Engineer: The target is a DUF732 domain-containing protein from Nocardiaceae.

Target sequence: MTTVPPPAPLPPAPPAAGGIDSRSPDRIVADSGERGQRYLAALRVAGIPPTGMDAAEVLYAQGTCEALARGDARSSVLAEFDSVGTAYAQFLPMPADRIAEIYVSTAERTYC

Starting nanobody, numbered sequentially: EVQLVESGGGLVQAGGSLRLSCVASGIDLSIYVMAWYRQPPGNERDWVATIAIGYRKYADSVKGRFTVSRDNAKNTLYLQMNSLEPEDTATYYCWDLQNEIWGQGTLVTVSS

A model of the two together, with the target as the first chain:
Amino acid sequence: MTTVPPPAPLPPAPPAAGGIDSRSPDRIVADSGERGQRYLAALRVAGIPPTGMDAAEVLYAQGTCEALARGDARSSVLAEFDSVGTAYAQFLPMPADRIAEIYVSTAERTYC
Amino acid sequence: EVQLVESGGGLVQAGGSLRLSCVASGIDLSIYVMAWYRQPPGNERDWVATIAIGYRKYADSVKGRFTVSRDNAKNTLYLQMNSLEPEDTATYYCWDLQNEIWGQGTLVTVSS
Repeated sequence: MTTVPPPAPLPPAPPAAGGIDSRSPDRIVADSGERGQRYLAALRVAGIPPTGMDAAEVLYAQGTCEALARGDARSSVLAEFDSVGTAYAQFLPMPADRIAEIYVSTAERTYC
Repeated sequence: EVQLVESGGGLVQAGGSLRLSCVASGIDLSIYVMAWYRQPPGNERDWVATIAIGYRKYADSVKGRFTVSRDNAKNTLYLQMNSLEPEDTATYYCWDLQNEIWGQGTLVTVSS
């Protein structure tokens, strides 16, 4: 009986021909440019603290803007934020639906 | 100790469908940037799809055939693969961009 070691999974080497979302967190933030910086700053002013999730937040904004541009109902876009709203309401003094609204409205004002 | 465990791979005929799962523990994957990668036999690992709240992107080679999704109640990421082709044969990995964690991989073989 031979031991079959698990493949030694490596983090993806920067893919030479990956899509735009094979990027590192820092690259995602950098690529968002000035509107990404305005969006992130506006989130902080609205009460969402920096939690090390800037790349994820930039992608939240990108997804929000794309969904609205293709005609998705705003209520459907808001529903995508239920999870982050619930997670953050555990330590912020605001309810989950307010947090979701901050993410969507901030994207509308600064990123879209 | 963040862990990602892929499953659902197997042998499937060309034109068929398969759904892969990635169960996460130690994180709430619903707020993170998650991705699927695949490694064809004898080749480098390729990006397949990325998901974040409100945001989904796909490699050109799988657009229209693959769908990434998640079930927050089960802390599980899915990859629905339709219209499978022999070129889709690979080990599929899920990836947590924020924590830089891979799963062990699940093998998909598409026969002609």

Analyst: Every structure and effect here comes from computational prediction, not from measurement.

Engineer: The first trial is Y55->F in the binder's CDR2. The tyrosine hydrogen-bonds to target D21 and lies against L59, Q62 and G63. Is the variant predicted to show enhanced affinity over the starting design?

Analyst: No, predicted affinity is diminished. The phenylalanine touches only target I20 and G63, and the whole binder shifts. New hydrogen bonds form elsewhere, but binder V33 loses target A56, and binder W47 loses D21 and S22. The tyrosine's hydroxyl probably helps fix the pose through D21, so Y55 stays.

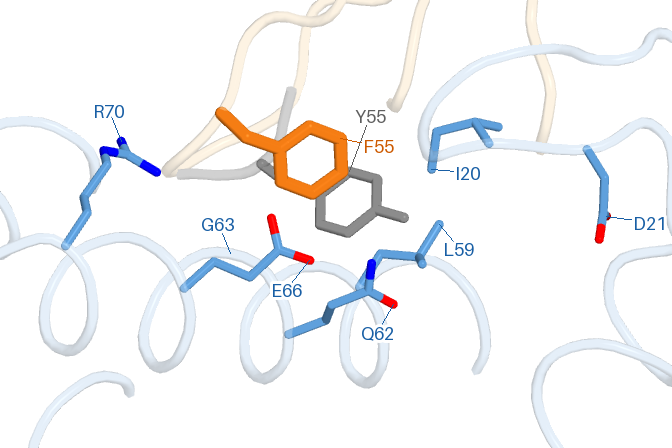
Y55->F near target D21, L59, Q62 and G63, with the old side chain gray, the new one orange and target residues blue. Only one of the repeated predictions is pictured each time, with dashes for its possible hydrogen bonds; the discussion ignores those that don't recur across predictions.

Engineer: Binder L97, in CDR3, rests against target P25 and I28. Briefly: L97->F and predicted binding?

Analyst: It impairs it severely. The model cannot place this variant on the target with confidence, so there are no new contacts to read. Both side chains are hydrophobic, which suggests that the larger, rigid ring is a poor fit. The leucine stays.

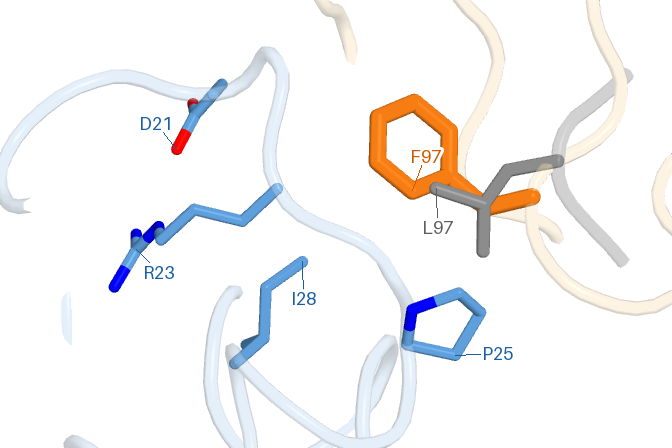
L97->F beside target P25 and I28.

Engineer: Back to binder Y55, with its bond to target D21 and its contacts along the L59 helix. Is Y55->W expected to compromise recognition of the target?

Analyst: Yes, predicted recognition is badly compromised, and no dependable pose emerges. Tryptophan can donate a hydrogen bond, but from a different place on a bulkier ring. Together with the phenylalanine result, this suggests the site needs tyrosine's particular shape and hydroxyl. The mutation is dropped.

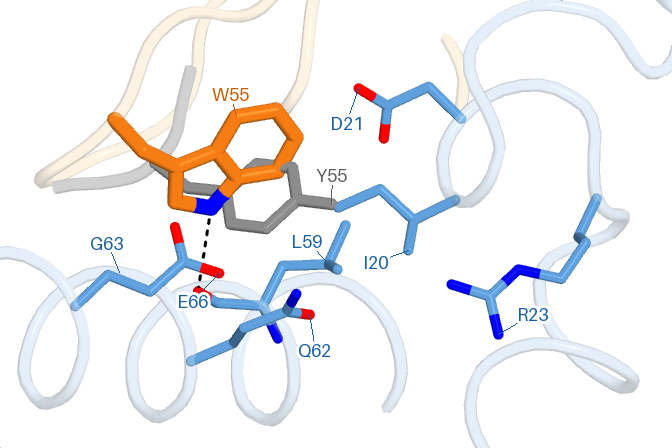
Y55->W among target D21, L59, Q62 and G63.

Engineer: Binder S30, in CDR1, just grazes target S83. Does S30->P reduce the modelled affinity?

Analyst: Yes, it seems to decrease. The proline sits more closely against target S83, so the contacts don't explain the loss. Proline restricts the backbone and removes a polar side chain, either of which might be unfavorable in this loop. S30 is kept.

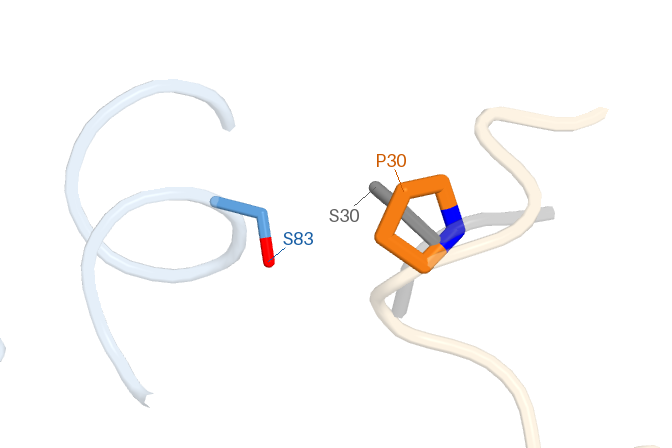
S30->P next to target S83.

Engineer: Binder K57, in CDR2, forms a salt bridge with target E66. Predict the direction in which K57->M shifts affinity.

Analyst: Downward; affinity likely drops a long way, and the predicted complex becomes unreliable. Methionine is similarly long and flexible but has no charge. That points to the pairing with E66 as the lysine's main contribution, and K57 remains.

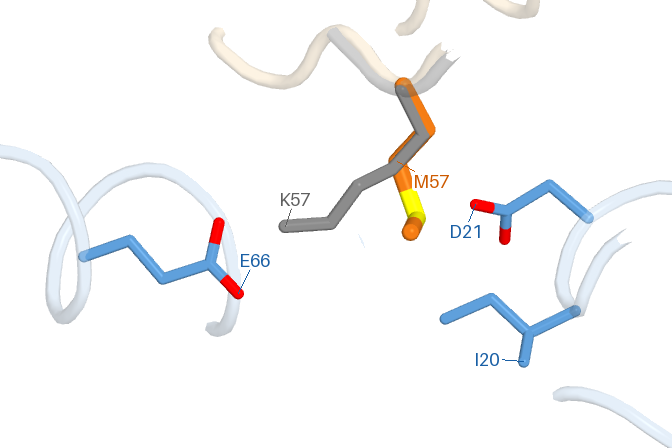
K57->M near target D21 and E66, with the variant laid onto the earlier design's pose.

Engineer: Binder I53, also in CDR2, nestles against target Y60, E80, F81 and V84. Is I53->L likely to make the binder stickier?

Analyst: Yes, it is predicted to be stickier. The leucine keeps target Y60, F81 and V84 and no longer touches E80. It is the same size as isoleucine but branches farther from the backbone, which may suit this hydrophobic patch between two helices. The I53->L variant becomes the running best.

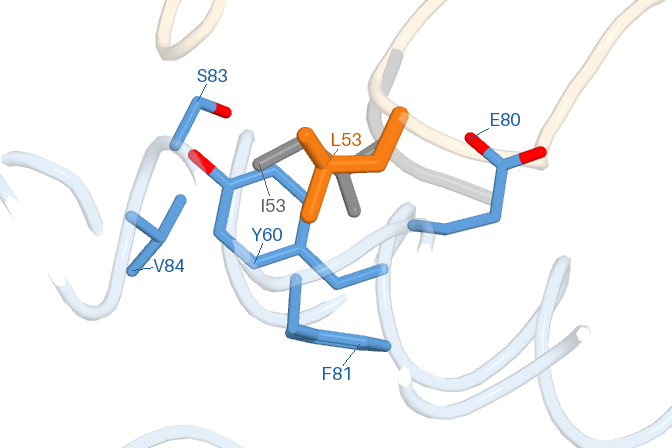
I53->L against target Y60, E80, F81 and V84.

Engineer: In that design, the neighboring binder A52 touches target L59 and Y60. Does the A52->H variant show enhanced predicted affinity over the running best?

Analyst: No, it is greatly diminished, with no trustworthy placement on the target. Alanine's lone methyl group already reaches the helix, so there is probably too little room for a polar ring. A52 stays.

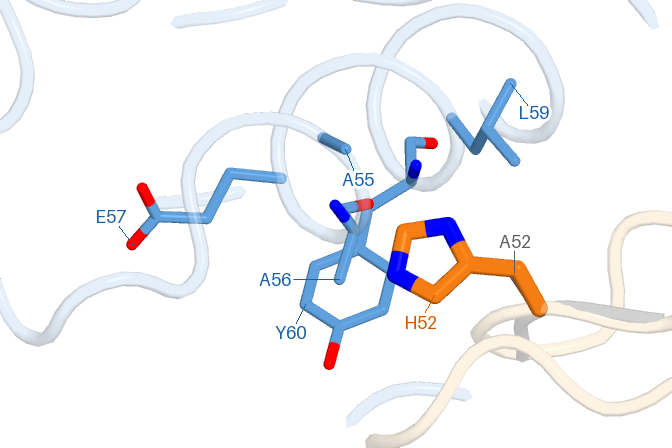
A52->H near target A56, L59 and Y60, with the variant laid onto the earlier design's pose.

Engineer: Binder W95, in CDR3, contacts target L10 in the running best. Briefly: W95->R and predicted binding?

Analyst: It impairs it heavily, and the model finds no convincing arrangement of the two chains. A flexible, charged arginine is likely a poor partner for the target's nonpolar, proline-rich loop. The tryptophan may also support the binder's own structure, and it is retained.

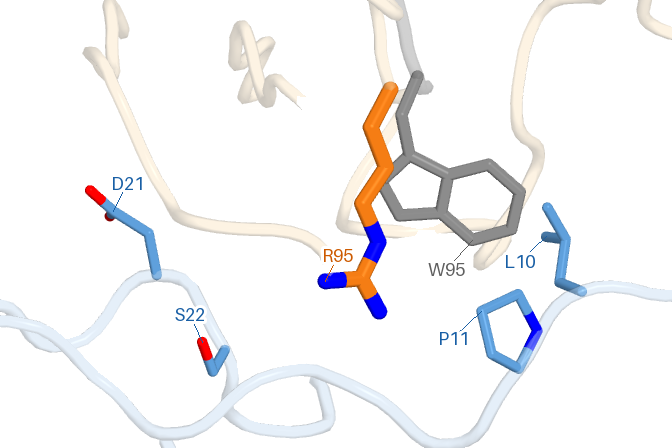
W95->R near target L10, P11, D21 and S22.

Engineer: In the running best, binder S30 hydrogen-bonds to target S83. Is S30->N expected to compromise recognition?

Analyst: No, predicted recognition is essentially unaffected. The asparagine only brushes target S83, so that hydrogen bond seems dispensable. This also hints that proline's earlier cost came from its backbone constraint. With nothing gained, the serine stays.

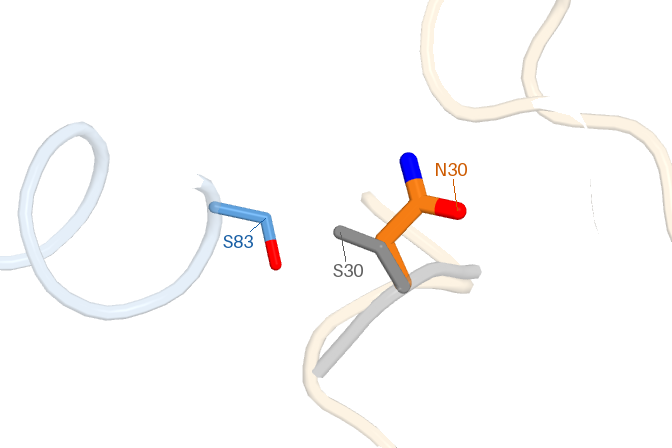
S30->N next to target S83.

Engineer: Binder T50, in CDR2, lies against target D21 and hydrogen-bonds to its backbone. Does T50->V reduce the computed affinity?

Analyst: Yes, it seems to decrease sharply, and the binding mode becomes uncertain. Valine has nearly threonine's shape, with a methyl in place of the hydroxyl. The lost bond to the target backbone is therefore the likeliest cause, and T50 is kept.

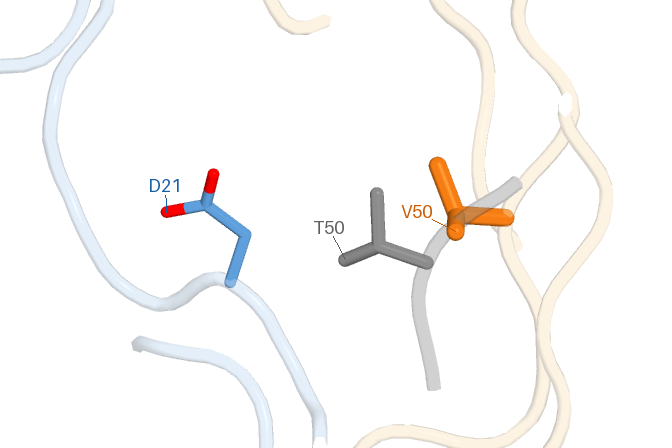
T50->V beside target D21.

Engineer: Binder G54, in CDR2, makes only faint contact with target G63 and E80. Predict the direction in which G54->L shifts affinity.

Analyst: Upward; affinity likely rises. The leucine settles against target G63, V77 and E80. Elsewhere, binder Y55 gives up its contact with G63, and framework Y37 picks up target P14. The new side chain probably fills space that glycine leaves empty between the helices, burying nonpolar surface. The running best now carries both I53->L and G54->L.

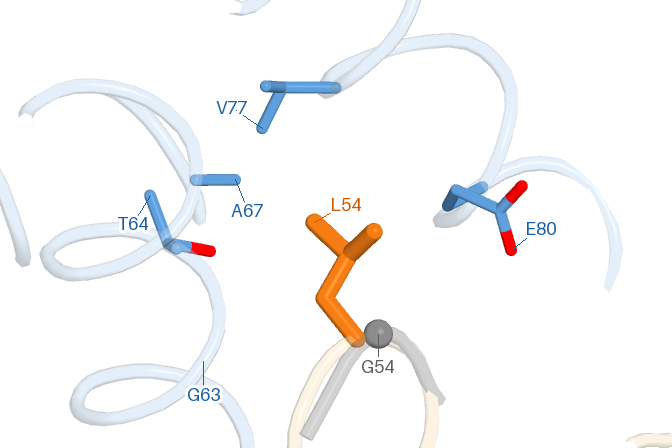
G54->L among target G63, T64, A67, V77 and E80.

Engineer: Binder I31, in CDR1, leans on target M53 and V84, while its backbone hydrogen-bonds to Y60. Is I31->A likely to make the binder stickier?

Analyst: No, it is likely less sticky. The backbone bond survives, but alanine reaches neither M53 nor V84, and binder Y37 loses target P14. The isoleucine's hydrophobic bulk appears to add something the backbone bond cannot supply, so it stays.

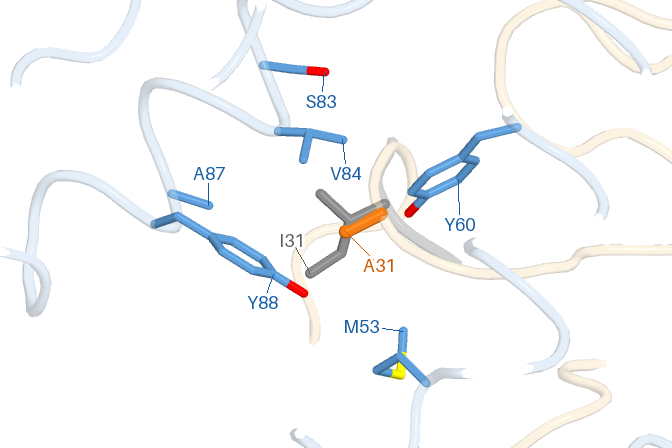
I31->A near target M53, Y60 and V84.

Engineer: Binder L54 now sits against target G63, V77 and E80. Does the L54->K variant show enhanced predicted affinity over the running best?

Analyst: No, it is strongly diminished, and no reliable pose results. Target E80 might look like a partner for lysine, but the site also includes nonpolar V77, and the positively charged R70 is nearby. Since leucine improves on glycine here, the space seems to suit a hydrophobic filling and to disfavor a positive charge. L54 remains.

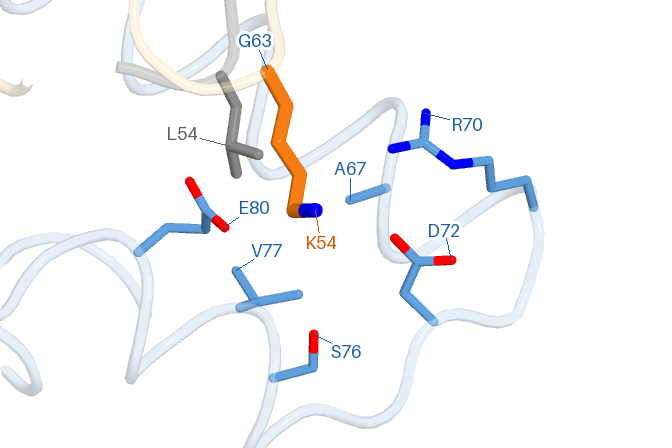
L54->K near target G63, R70, V77 and E80.

Engineer: Binder L53 contacts target Y60, F81 and V84. Briefly: L53->F and predicted binding?

Analyst: It impairs it greatly. The phenylalanine keeps all three partners and adds target E80, so the contacts alone don't account for the drop. With leucine ahead of both isoleucine and phenylalanine, exact shape probably matters, and the ring may crowd the site. The leucine stays.

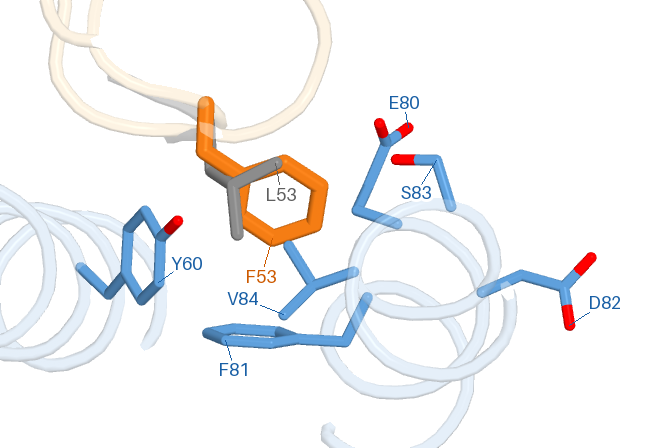
L53->F against target Y60, E80, F81 and V84.

Engineer: Binder D28, in CDR1, lightly skims target A87. Is D28->G expected to compromise recognition?

Analyst: Yes, predicted recognition is compromised. The glycine has no consistent contact with the target, but losing so faint a touch hardly explains the result. Glycine may loosen the loop that presents binder I31. D28 is kept.

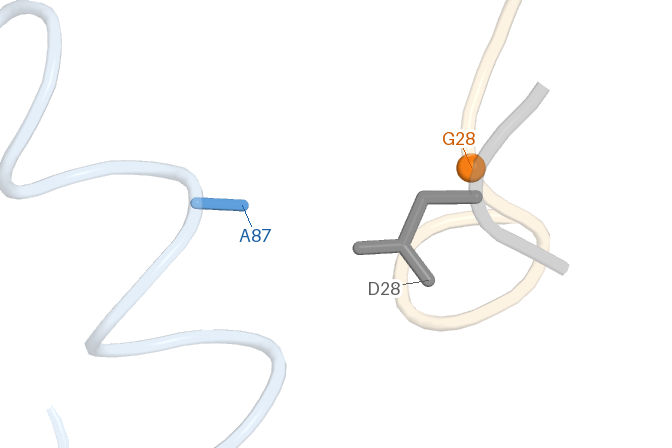
D28->G near target A87.

Engineer: Binder Y32, in CDR1, rests against target M53. Does Y32->F reduce the modelled affinity?

Analyst: No, it seems steady. The phenylalanine still meets M53, and although binder Y37 loses target P14, there is no evident cost. The ring appears sufficient here, in contrast to binder position 55, where the hydroxyl has a partner. The running best keeps Y32.

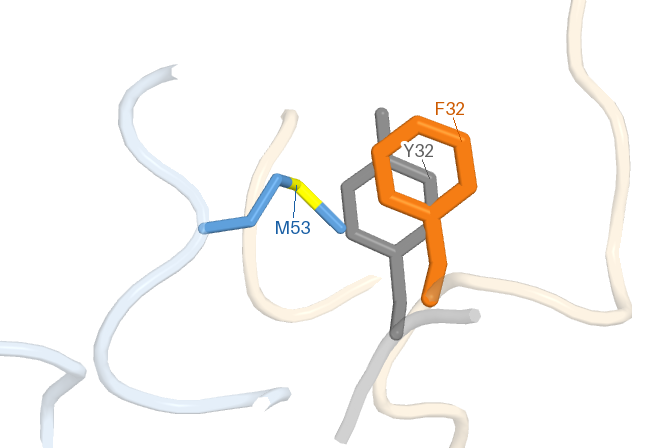
Y32->F beside target M53.

Engineer: Which design comes out best overall?

Analyst: The one with I53->L and G54->L. It is predicted to bind far better than the starting nanobody, and its interface is modelled with confidence.

Final sequence: EVQLVESGGGLVQAGGSLRLSCVASGIDLSIYVMAWYRQPPGNERDWVATIALLYRKYADSVKGRFTVSRDNAKNTLYLQMNSLEPEDTATYYCWDLQNEIWGQGTLVTVSS

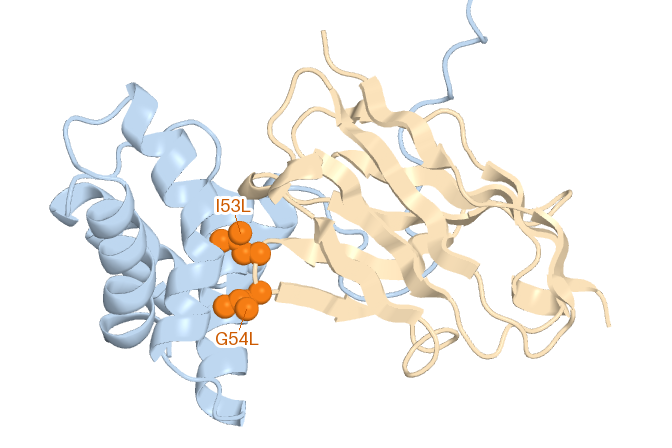
The whole final complex, with the target pale blue, the binder pale orange and the side chains that differ from the start as orange spheres.

Engineer: What does this target want from a binder?

Analyst: The predictions favor a CDR2 that combines precise polar contacts with well-fitted hydrophobic ones. On the polar side, binder T50 bonds to the backbone of target D21, Y55 bonds to D21 too, and K57 pairs with E66. On the hydrophobic side, leucine is favored at binder 53, against target Y60, F81 and V84, and at binder 54, against G63, V77 and E80. A small residue suits binder 52, close to target L59.

Beyond CDR2, they favor isoleucine at binder 31 for target M53 and V84, and leucine at 97 for P25. They also favor keeping binder W95, although it has no clear target contact in the final model. Binder 30 tolerates serine or asparagine, and 32 tolerates tyrosine or phenylalanine.

They disfavor removing the hydroxyls at binder 50 and 55 or the charge at 57, putting bulkier rings at 52, 53, 55 or 97, and adding a positive charge at 54 or 95. In CDR1, they argue against glycine at 28, proline at 30 and shrinking the side chain at 31.